Side-chain swaps in a minibinder against a type 11 methyltransferase

The starting design is an 84-residue minibinder modelled on a type 11 methyltransferase from Gammaproteobacteria, or possibly one domain of it. Every structure and outcome here is computed: a prediction of the interface judges each design, with no laboratory measurement.

Target sequence: MISIARNKHPDVNFIHGDICEHQITDKYDFITAWDSIWHVPLNEQRNVITKIVEMLNPGGVFIFSFGGTDEQGEHTNSVMGPEVYYSTLGTHGFLQLFIELGCVIRHLEFDQYPELHTYLIVEQSSV

Starting binder: QKREGDRKVLMILFGIGYPFIQAPFPINIDPKKLEKAEKLFKEFARKLQKLINKNKFFSDDVLRDAVKILKEYSKKFKEIIFSQ

Here is the predicted structure of the unmutated complex.
């Protein structure tokens, strides 16, 4: 379950919805998904990433965090209290997808090493 | 040329929004926590918007500053939602 919050100029509005099902028709110069879309079902990860890239204006940037595993996978845990679902395409899977979508990889970092928390910065270089 | 209008920013958050309590992942949210979370989001959304608007290019320095904002937001958000 994912809520979408939109920061519209000049005010900030919340949009509550599932990114997997939500139709966002606007284009953005900057999109972030920090500690958020790793809750998307594994079989929807490619769809969500593709949708986000399609929402980027030329030269737009997407920053997000994910589980930097070798292979795609999913799991649940109760560290935060209730049982919470996680999924990832893995580091290679995300990189391959962004390259397939025509994005430029600006930055990749295992930012909590030796934990697997990882983030990517990608840039839409479409015409 | 340089003043082309404000940049549009989208933040995709993990949803603990009250309207989705009926979804497959129900969590009861204290209304006070929700109010604090909305104030926090608005604060950091404005910070991010300012950073993005005032920079004509998404240089590596700008993007590093954006990541710092996102990390601070995520930490504070978790402190609000999962406290007590």
């Amino acid at each position: 379950m994912i809520s979408i919050a939109r920061n519209k100029h000049p005010d900030v509005n919340f949009i509550h919805g599932d990114i997997c099902e939500h139709q966002i028709t606007d284009k953005y110069d900057f999109i972030t998904a920090w500690d958020s879309i790793w809750h998307v079902p594994l079989n929807e990860q490619r769809n969500v990433i593709t949708k986000i890239v399609e929402m980027l204006n030329p030269g737009g940037v997407f920053i997000f965090s994910f589980g930097g595993t070798d292979e795609q996978g999913e799991h649940t845990n109760s560290v935060m209290g209730p049982e919470v679902y996680y999924s990832t395409l893995g580091t290679h899977g995300f990189l391959q997808l962004f390259i397939e979508l025509g994005c430029v990889i600006r930055h990749l970092e295992f930012d909590q090493y030796p934990e697997l928390h990882t983030y990517l910065i990608v840039e839409q270089s479409s015409v | 040329q340089k003043r082309e209008g404000d940049r549009k920013v989208l933040m995709i958050l993990f949803g603990i929004g009250y309207p989705f309590i009926q979804a497959p992942f129900p969590i009861n949210i204290d209304p006070k926590k929700l109010e604090k979370a909305e104030k926090l989001f608005k604060e950091f959304a404005r910070k991010l918007q300012k950073l993005i608007n005032k920079n004509k290019f998404f240089s590596d320095d700008v993007l590093r500053d954006a990541v710092k904002i996102l990390k601070e937001y995520s930490k504070k958000f978790k402190e609000i939602i999962f406290s007590q």

The binder's strand, around Lys8 to Met11, pairs with the target's backbone from Asp29 to Thr32. Its first helix lies against target Asn7, Val12, Phe14 and Phe30. Its second helix covers target Trp34 and Ile63, with salt bridges to Arg106, Asp111 and Asp35. Each step swaps binder residues in the current lead, the best design so far.

Step 1. Ile16 grazes target Ser3, Phe41 rests on target Ala5, Val12 and Phe14, and Leu70 on target Thr32, Trp34 and Ile63. What do Ile16Val, Phe41Leu and Leu70Phe do? Prediction: the design scores level with the current lead. Leu41 keeps only target Phe14, while Phe70 adds target Phe30 to the old contacts. This greasy patch appears to have room for a nonpolar ring.

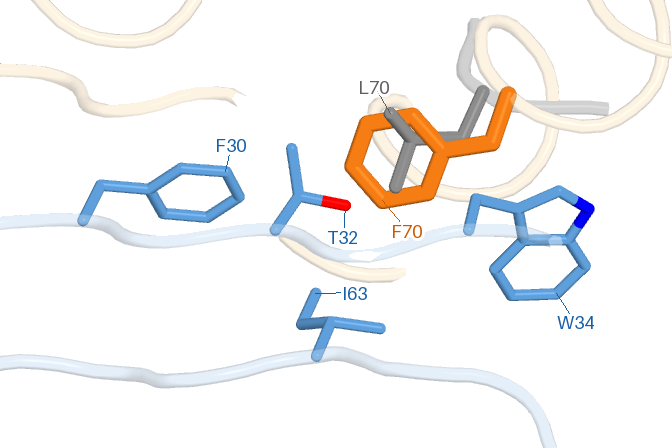
Leu70Phe with target Phe30, Thr32, Trp34 and Ile63, showing the old side chain in gray, the new in orange and the target in blue. The close-ups each come from a single predicted structure, whose polar contacts are dashed; only those that persist from model to model count as bonds in the text.

Step 2. In a binder loop, Gly17 brushes target Ser3 and Pro19 has no lasting contact. How do Gly17Gln and Pro19Lys fare? Prediction: there is little change. Gln17 hydrogen-bonds to target His16, and Lys19 finds no partner. An exposed hydrogen bond may add little because water offers the same.

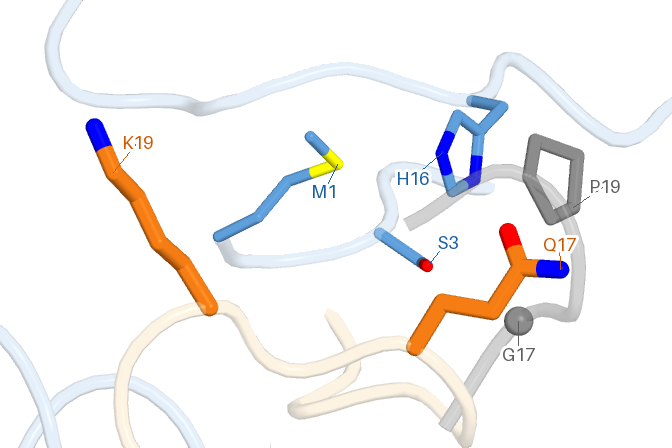
Gly17Gln and Pro19Lys with target Met1, Ser3 and His16.

Step 3. Leu13 lies on target Ala5 and bonds through its backbone to target Ser3, Pro19 is free, and Arg46 skims target Asn7 and Val12. What follows from Leu13Ser, Pro19Asn and Arg46Asn? Prediction: the effect is neutral. Ser13 gives up the packing but keeps the backbone bond, and both asparagines merely graze the target. The leucine side chain seems dispensable.

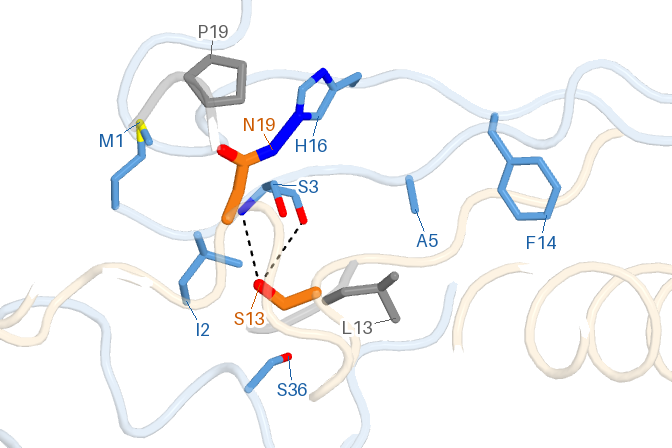
Leu13Ser and Pro19Asn with target Ser3, Ala5 and His16.

Step 4. Pro19 is off the interface, Phe20 brushes target Met1, and Phe41 covers target Ala5, Val12 and Phe14. Where do Pro19Val, Phe20Met and Phe41Leu leave the design? Prediction: it roughly ties the current lead. Val19 stays free, Met20 skims target Asp18, and Leu41 again holds only target Phe14. The ring's wider reach probably contributes little.

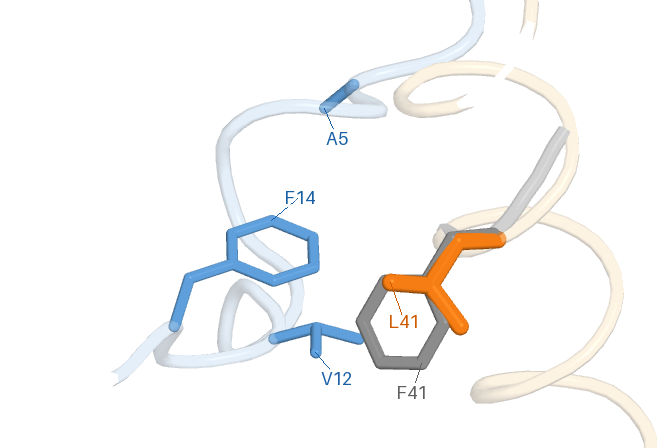
Phe41Leu with target Ala5, Val12 and Phe14.

Step 5. Lys8 forms a salt bridge with target Asp26, Glu38 leans on target Phe14, and Val67 nestles against target Trp34, Ile63 and Tyr119. What is the effect of Lys8Asn, Glu38Phe and Val67Glu? Prediction: the design comes out far behind. Asn8 keeps the strand pairing without the salt bridge, and Phe38 stays on target Phe14. Glu67 hydrogen-bonds to target Tyr119 but leaves Ile63 and sits near the target's Glu109 and Asp111. An acid in a greasy site beside other acids is the likeliest cost, though the swaps are not tested separately.

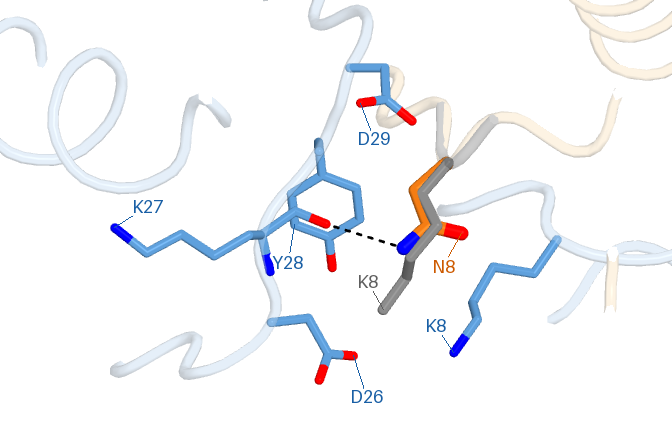
Lys8Asn with target Asp26, Lys27, Tyr28 and Asp29.

Step 6. Asp6 hydrogen-bonds to target His9, and Leu63 sits on target Val61 and Ile121. What comes of Asp6Asn and Leu63Phe? Prediction: the design holds even. Asn6 loses the bond. Phe63 keeps both hydrophobic partners and reaches target Arg106, whose salt bridge with binder Asp60 disappears. Extra packing may offset the lost polar contacts.

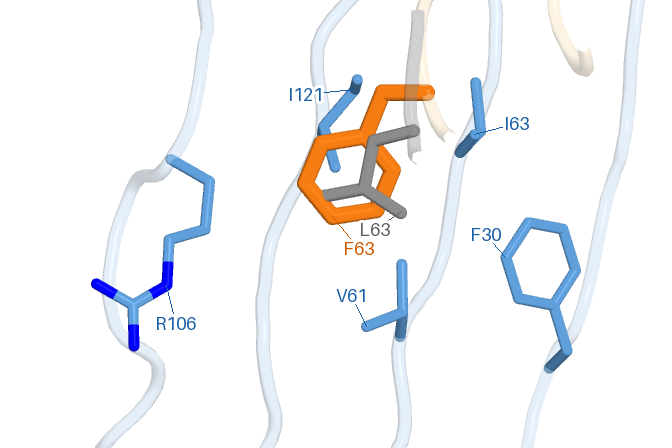
Leu63Phe with target Val61, Arg106 and Ile121.

Step 7. Along the binder's strand, Lys8 pairs with target Asp29 and Phe30, Val9 touches target Asn7 and Phe30, and Leu10 lies on target Arg6, Tyr28, Ile31 and Met55. How do Lys8Arg, Val9Asp and Leu10Tyr compare? Prediction: they make no clear difference. The pose shifts as the strand slips by a residue. Asp9 inherits the pairing of position 8 and forms a salt bridge with target Lys8, Tyr10 takes over from Val9, and Arg8 rests on target Asp29. Backbone pairing needs no particular side chain, which may explain the tolerance.

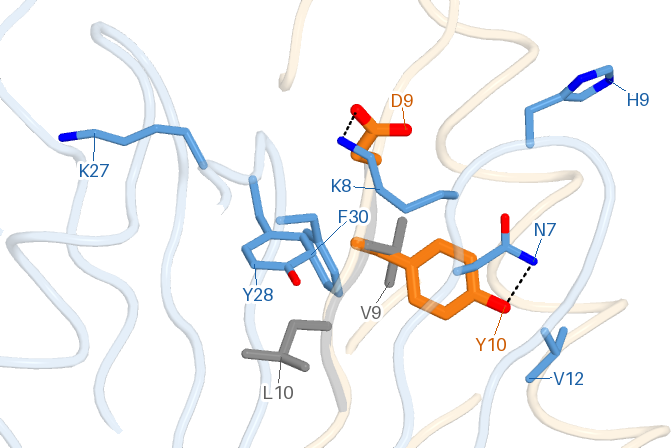
Leu10Tyr and Val9Asp with target Asn7, Lys8, Tyr28 and Phe30.

Step 8. Ile52 touches target Phe30, and Leu70 covers target Thr32, Trp34 and Ile63. What happens with Ile52Leu and Leu70Phe? Prediction: the result is about the same. Leu52 stays on target Phe30, and Phe70 once more extends to it. Both swaps preserve hydrophobic cover, which seems sufficient.

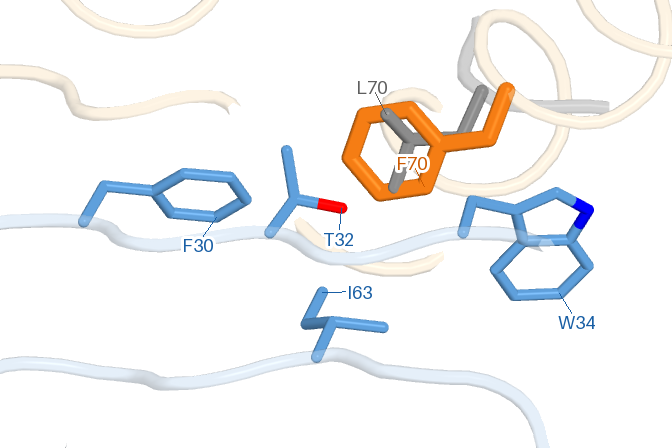
Leu70Phe with target Phe30, Thr32, Trp34 and Ile63.

Step 9. Arg7 lies against target Asp29, and Lys8 bridges to target Asp26. What do Arg7Tyr and Lys8Arg bring? Prediction: expected affinity is essentially unchanged. Tyr7 stays on target Asp29. Arg8 keeps the salt bridge and adds a bond to the backbone of target Lys27, but approaches the target's Arg6 and Lys8, where repulsion may cancel any gain.

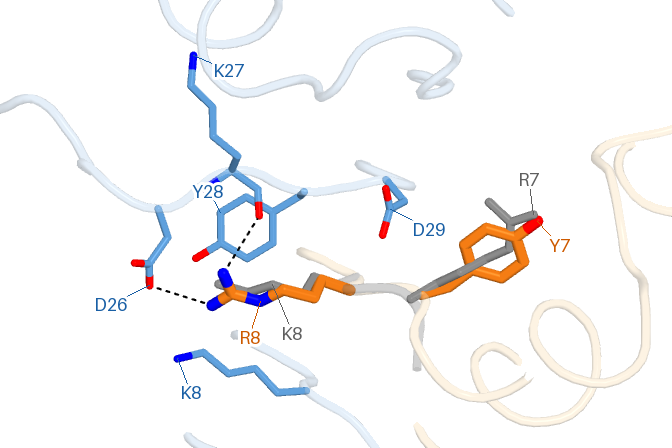
Lys8Arg and Arg7Tyr with target Lys8, Asp26, Lys27 and Asp29.

Step 10. Ile16 only skims target Ser3, while Leu48 presses on target Phe30. How does the design respond to Ile16Ala and Leu48Met? Prediction: it neither gains nor loses. Ala16 has no stable contact, and Met48 remains on target Phe30, plausibly because methionine is similarly greasy and close in size.

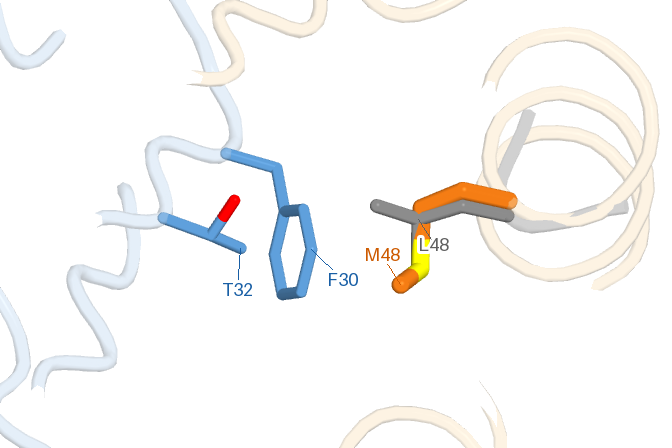
Leu48Met with target Phe30 and Thr32.

Step 11. Leu13 contacts target Ser3 and Ala5, and Phe20 grazes target Met1. What results from Leu13Gly and Phe20Leu? Prediction: the design comes out ahead and becomes the current lead, carrying both swaps forward. Gly13 keeps the backbone bond to target Ser3, and Leu20 still only grazes target Met1. Binder Gly15 gains backbone pairing with that methionine, and binder Leu48 reaches target Thr32. Serine at 13 accompanied no gain, so glycine's flexibility may help the loop settle, but the swap at 20 could also contribute.

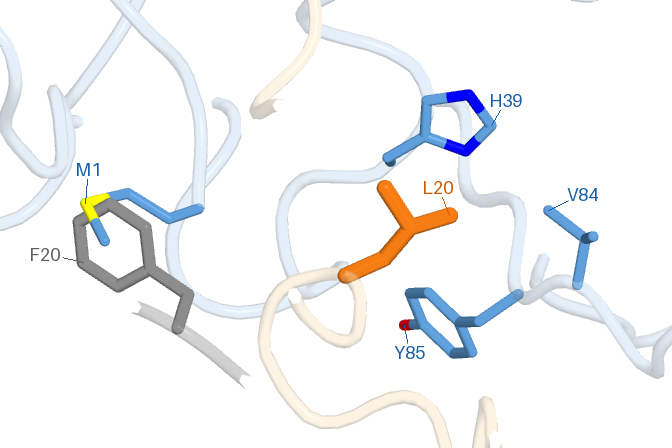
Phe20Leu with target Met1, His39, Val84 and Tyr85, the old binder laid onto the new pose.

Step 12. Val9 touches target Asn7 and Phe30, and Leu70 sits on target Thr32, Trp34 and Ile63. What do Val9Asn and Leu70Trp do? Prediction: the design scores far below the current lead. The pose shifts, with Asn9 taking over the strand pairing and binder Lys8 losing its bridge to target Asp26. Trp70 keeps the packing and hydrogen-bonds to target Thr32. A similar slip is tolerated in step 7, so suspicion falls on tryptophan, bulkier and more polar than phenylalanine, though neither swap is isolated.

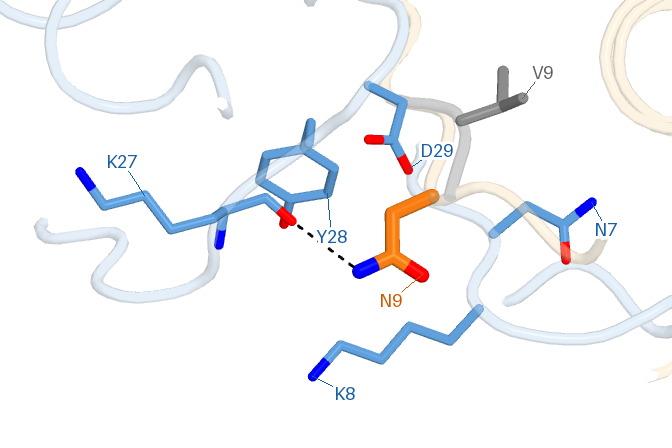
Val9Asn with target Asn7, Lys27, Tyr28 and Asp29, the old binder laid onto the new pose.

Step 13. Lys42 rests on target Phe14, and Asp60 forms a salt bridge with target Arg106. How do Lys42Arg and Asp60Arg fare? Prediction: the design stays on a par with the current lead. Both arginines only brush the target, and binder Gly15 loses its pairing with target Met1. Even a charge reversal passes at 60, suggesting an exposed bridge of little value.

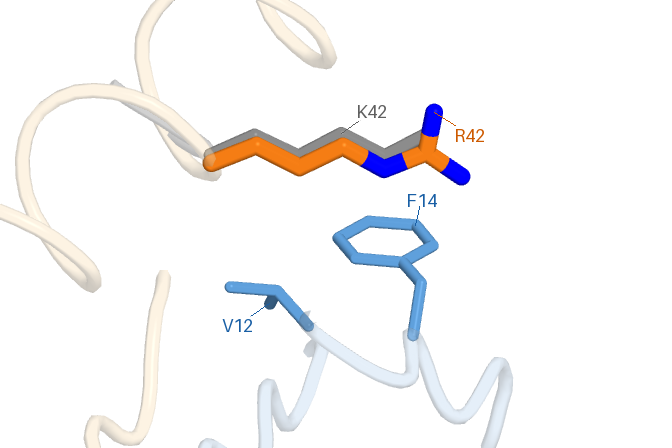
Lys42Arg with target Val12 and Phe14.

Step 14. Binder Phe14 lies on target His39, Tyr18 on target Met1, and Phe41 on target Ala5 and Phe14. What is the effect of Phe14Val, Tyr18Gly and Phe41Tyr? Prediction: the design outperforms the current lead in silico and replaces it, with all three swaps kept. Val14 sits on target Ser36, while Gly18 and Tyr41 have no lasting contact. The pose shifts: binder Ile21 and Gln22 engage target Ile19, and binder Ala23 meets target Ser36. Shedding bulky rings may let the loop lie along this new surface, although no single swap can be credited.

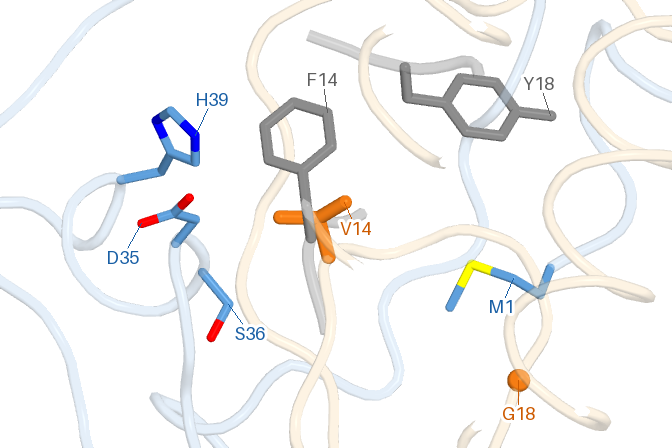
Phe14Val and Tyr18Gly with target Met1, Ser36 and His39.

Step 15. Ile12 tucks against target Ile31, Ala33 and Ile52 and pairs with target Thr32, while Asp30 is free. What follows from Ile12Gln and Asp30Glu? Prediction: there is no appreciable change. Gln12 keeps target Thr32 and Ala33 but leaves both isoleucines, and Glu30 stays free. The pose shifts, and binder Gln22 and Ala23 lose their hold on target Ile19 and Ser36. The contacts do not explain why this costs so little.

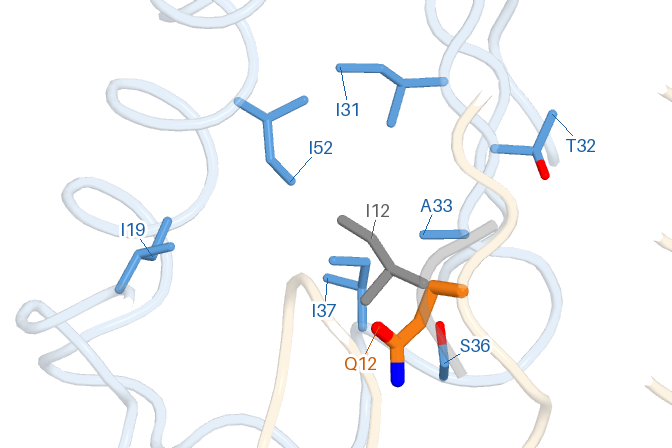
Ile12Gln with target Ile31, Thr32, Ala33 and Ile52.

Step 16. Ile21 lies on target Ile19 and His22, and Leu70 on target Thr32, Trp34 and Ile63. What comes of Ile21Val and Leu70Tyr? Prediction: the swaps are expected to reduce affinity sharply. The pose shifts, Val21 loses contact, and neighbouring loop contacts go too. Tyr70 hydrogen-bonds to target Thr32 but leaves target Ile63. As with tryptophan, a large ring bearing a polar group may fit this site badly, though the shorter residue at 21 could share the blame.

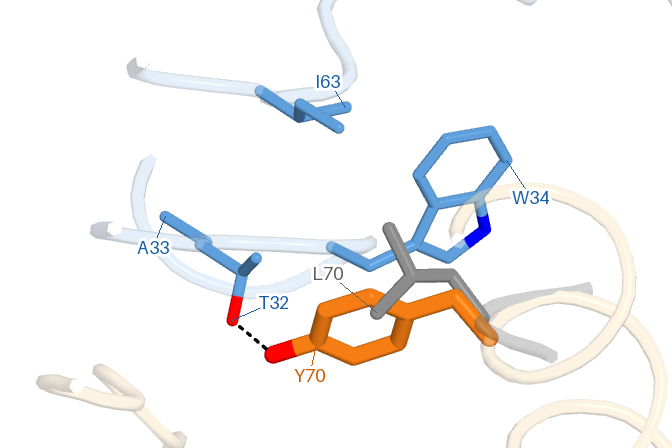
Leu70Tyr with target Thr32, Trp34 and Ile63.

Step 17. Leu20 skims target Gly17 and Asp18, and Pro24 rests on target Val40. How do Leu20Met and Pro24Ile compare? Prediction: the effect is negative. In a shifted pose, Met20 pairs with the backbone of target Gly17 and Ile19, displacing binder Gln22, while Ile24 only brushes target Glu83. Binder Ile21 also leaves target Ile19. Methionine at 20 is tolerated in step 4, albeit in an earlier design, so losing proline's rigidity is a plausible cause.

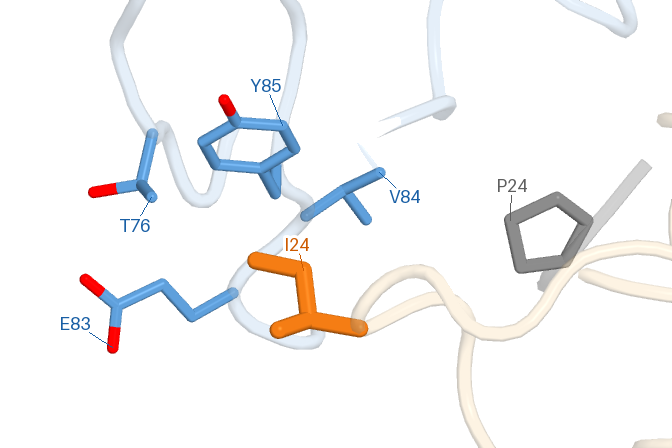
Pro24Ile with target Glu83, Val84 and Tyr85, the old binder laid onto the new pose.

The best design overall is that of step 14, which carries Leu13Gly, Phe14Val, Tyr18Gly, Phe20Leu and Phe41Tyr. It scores far above the start, with a confidently predicted interface.

Final binder: QKREGDRKVLMIGVGIGGPLIQAPFPINIDPKKLEKAEKLYKEFARKLQKLINKNKFFSDDVLRDAVKILKEYSKKFKEIIFSQ

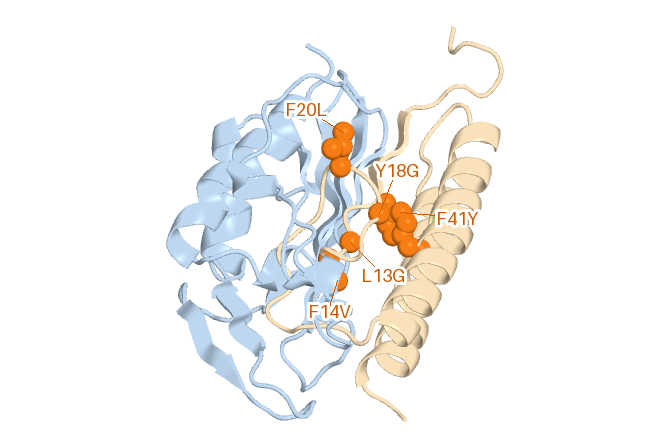
The final complex, with the target in pale blue, the binder in pale orange and side chains that differ from the start as orange spheres.

The predictions favor a binder strand paired with target Asp29 to Thr32, with some freedom in its side chains, beside hydrophobic cover for target Phe30, Trp34 and Ile63. That cover comes from the binder's helices: leucine or phenylalanine at 63 and 70, valine at 67, and isoleucine or leucine at 52. In the binder's loop, they favor small residues at 13, 14 and 18, with Ile21 on target Ile19 and Pro24 on target Val40. Binder Lys71 and Lys78 complement target Asp111 and Asp35 but go untested, while the salt bridges from binder positions 8 and 60 appear optional.

The swaps to avoid, each inferred from a combination, are an acid at binder position 67, tryptophan or tyrosine at 70, and probably a shorter side chain at 21 or loss of proline at 24. In these models, a new hydrogen bond is no reason to put a polar group into the target's hydrophobic patch.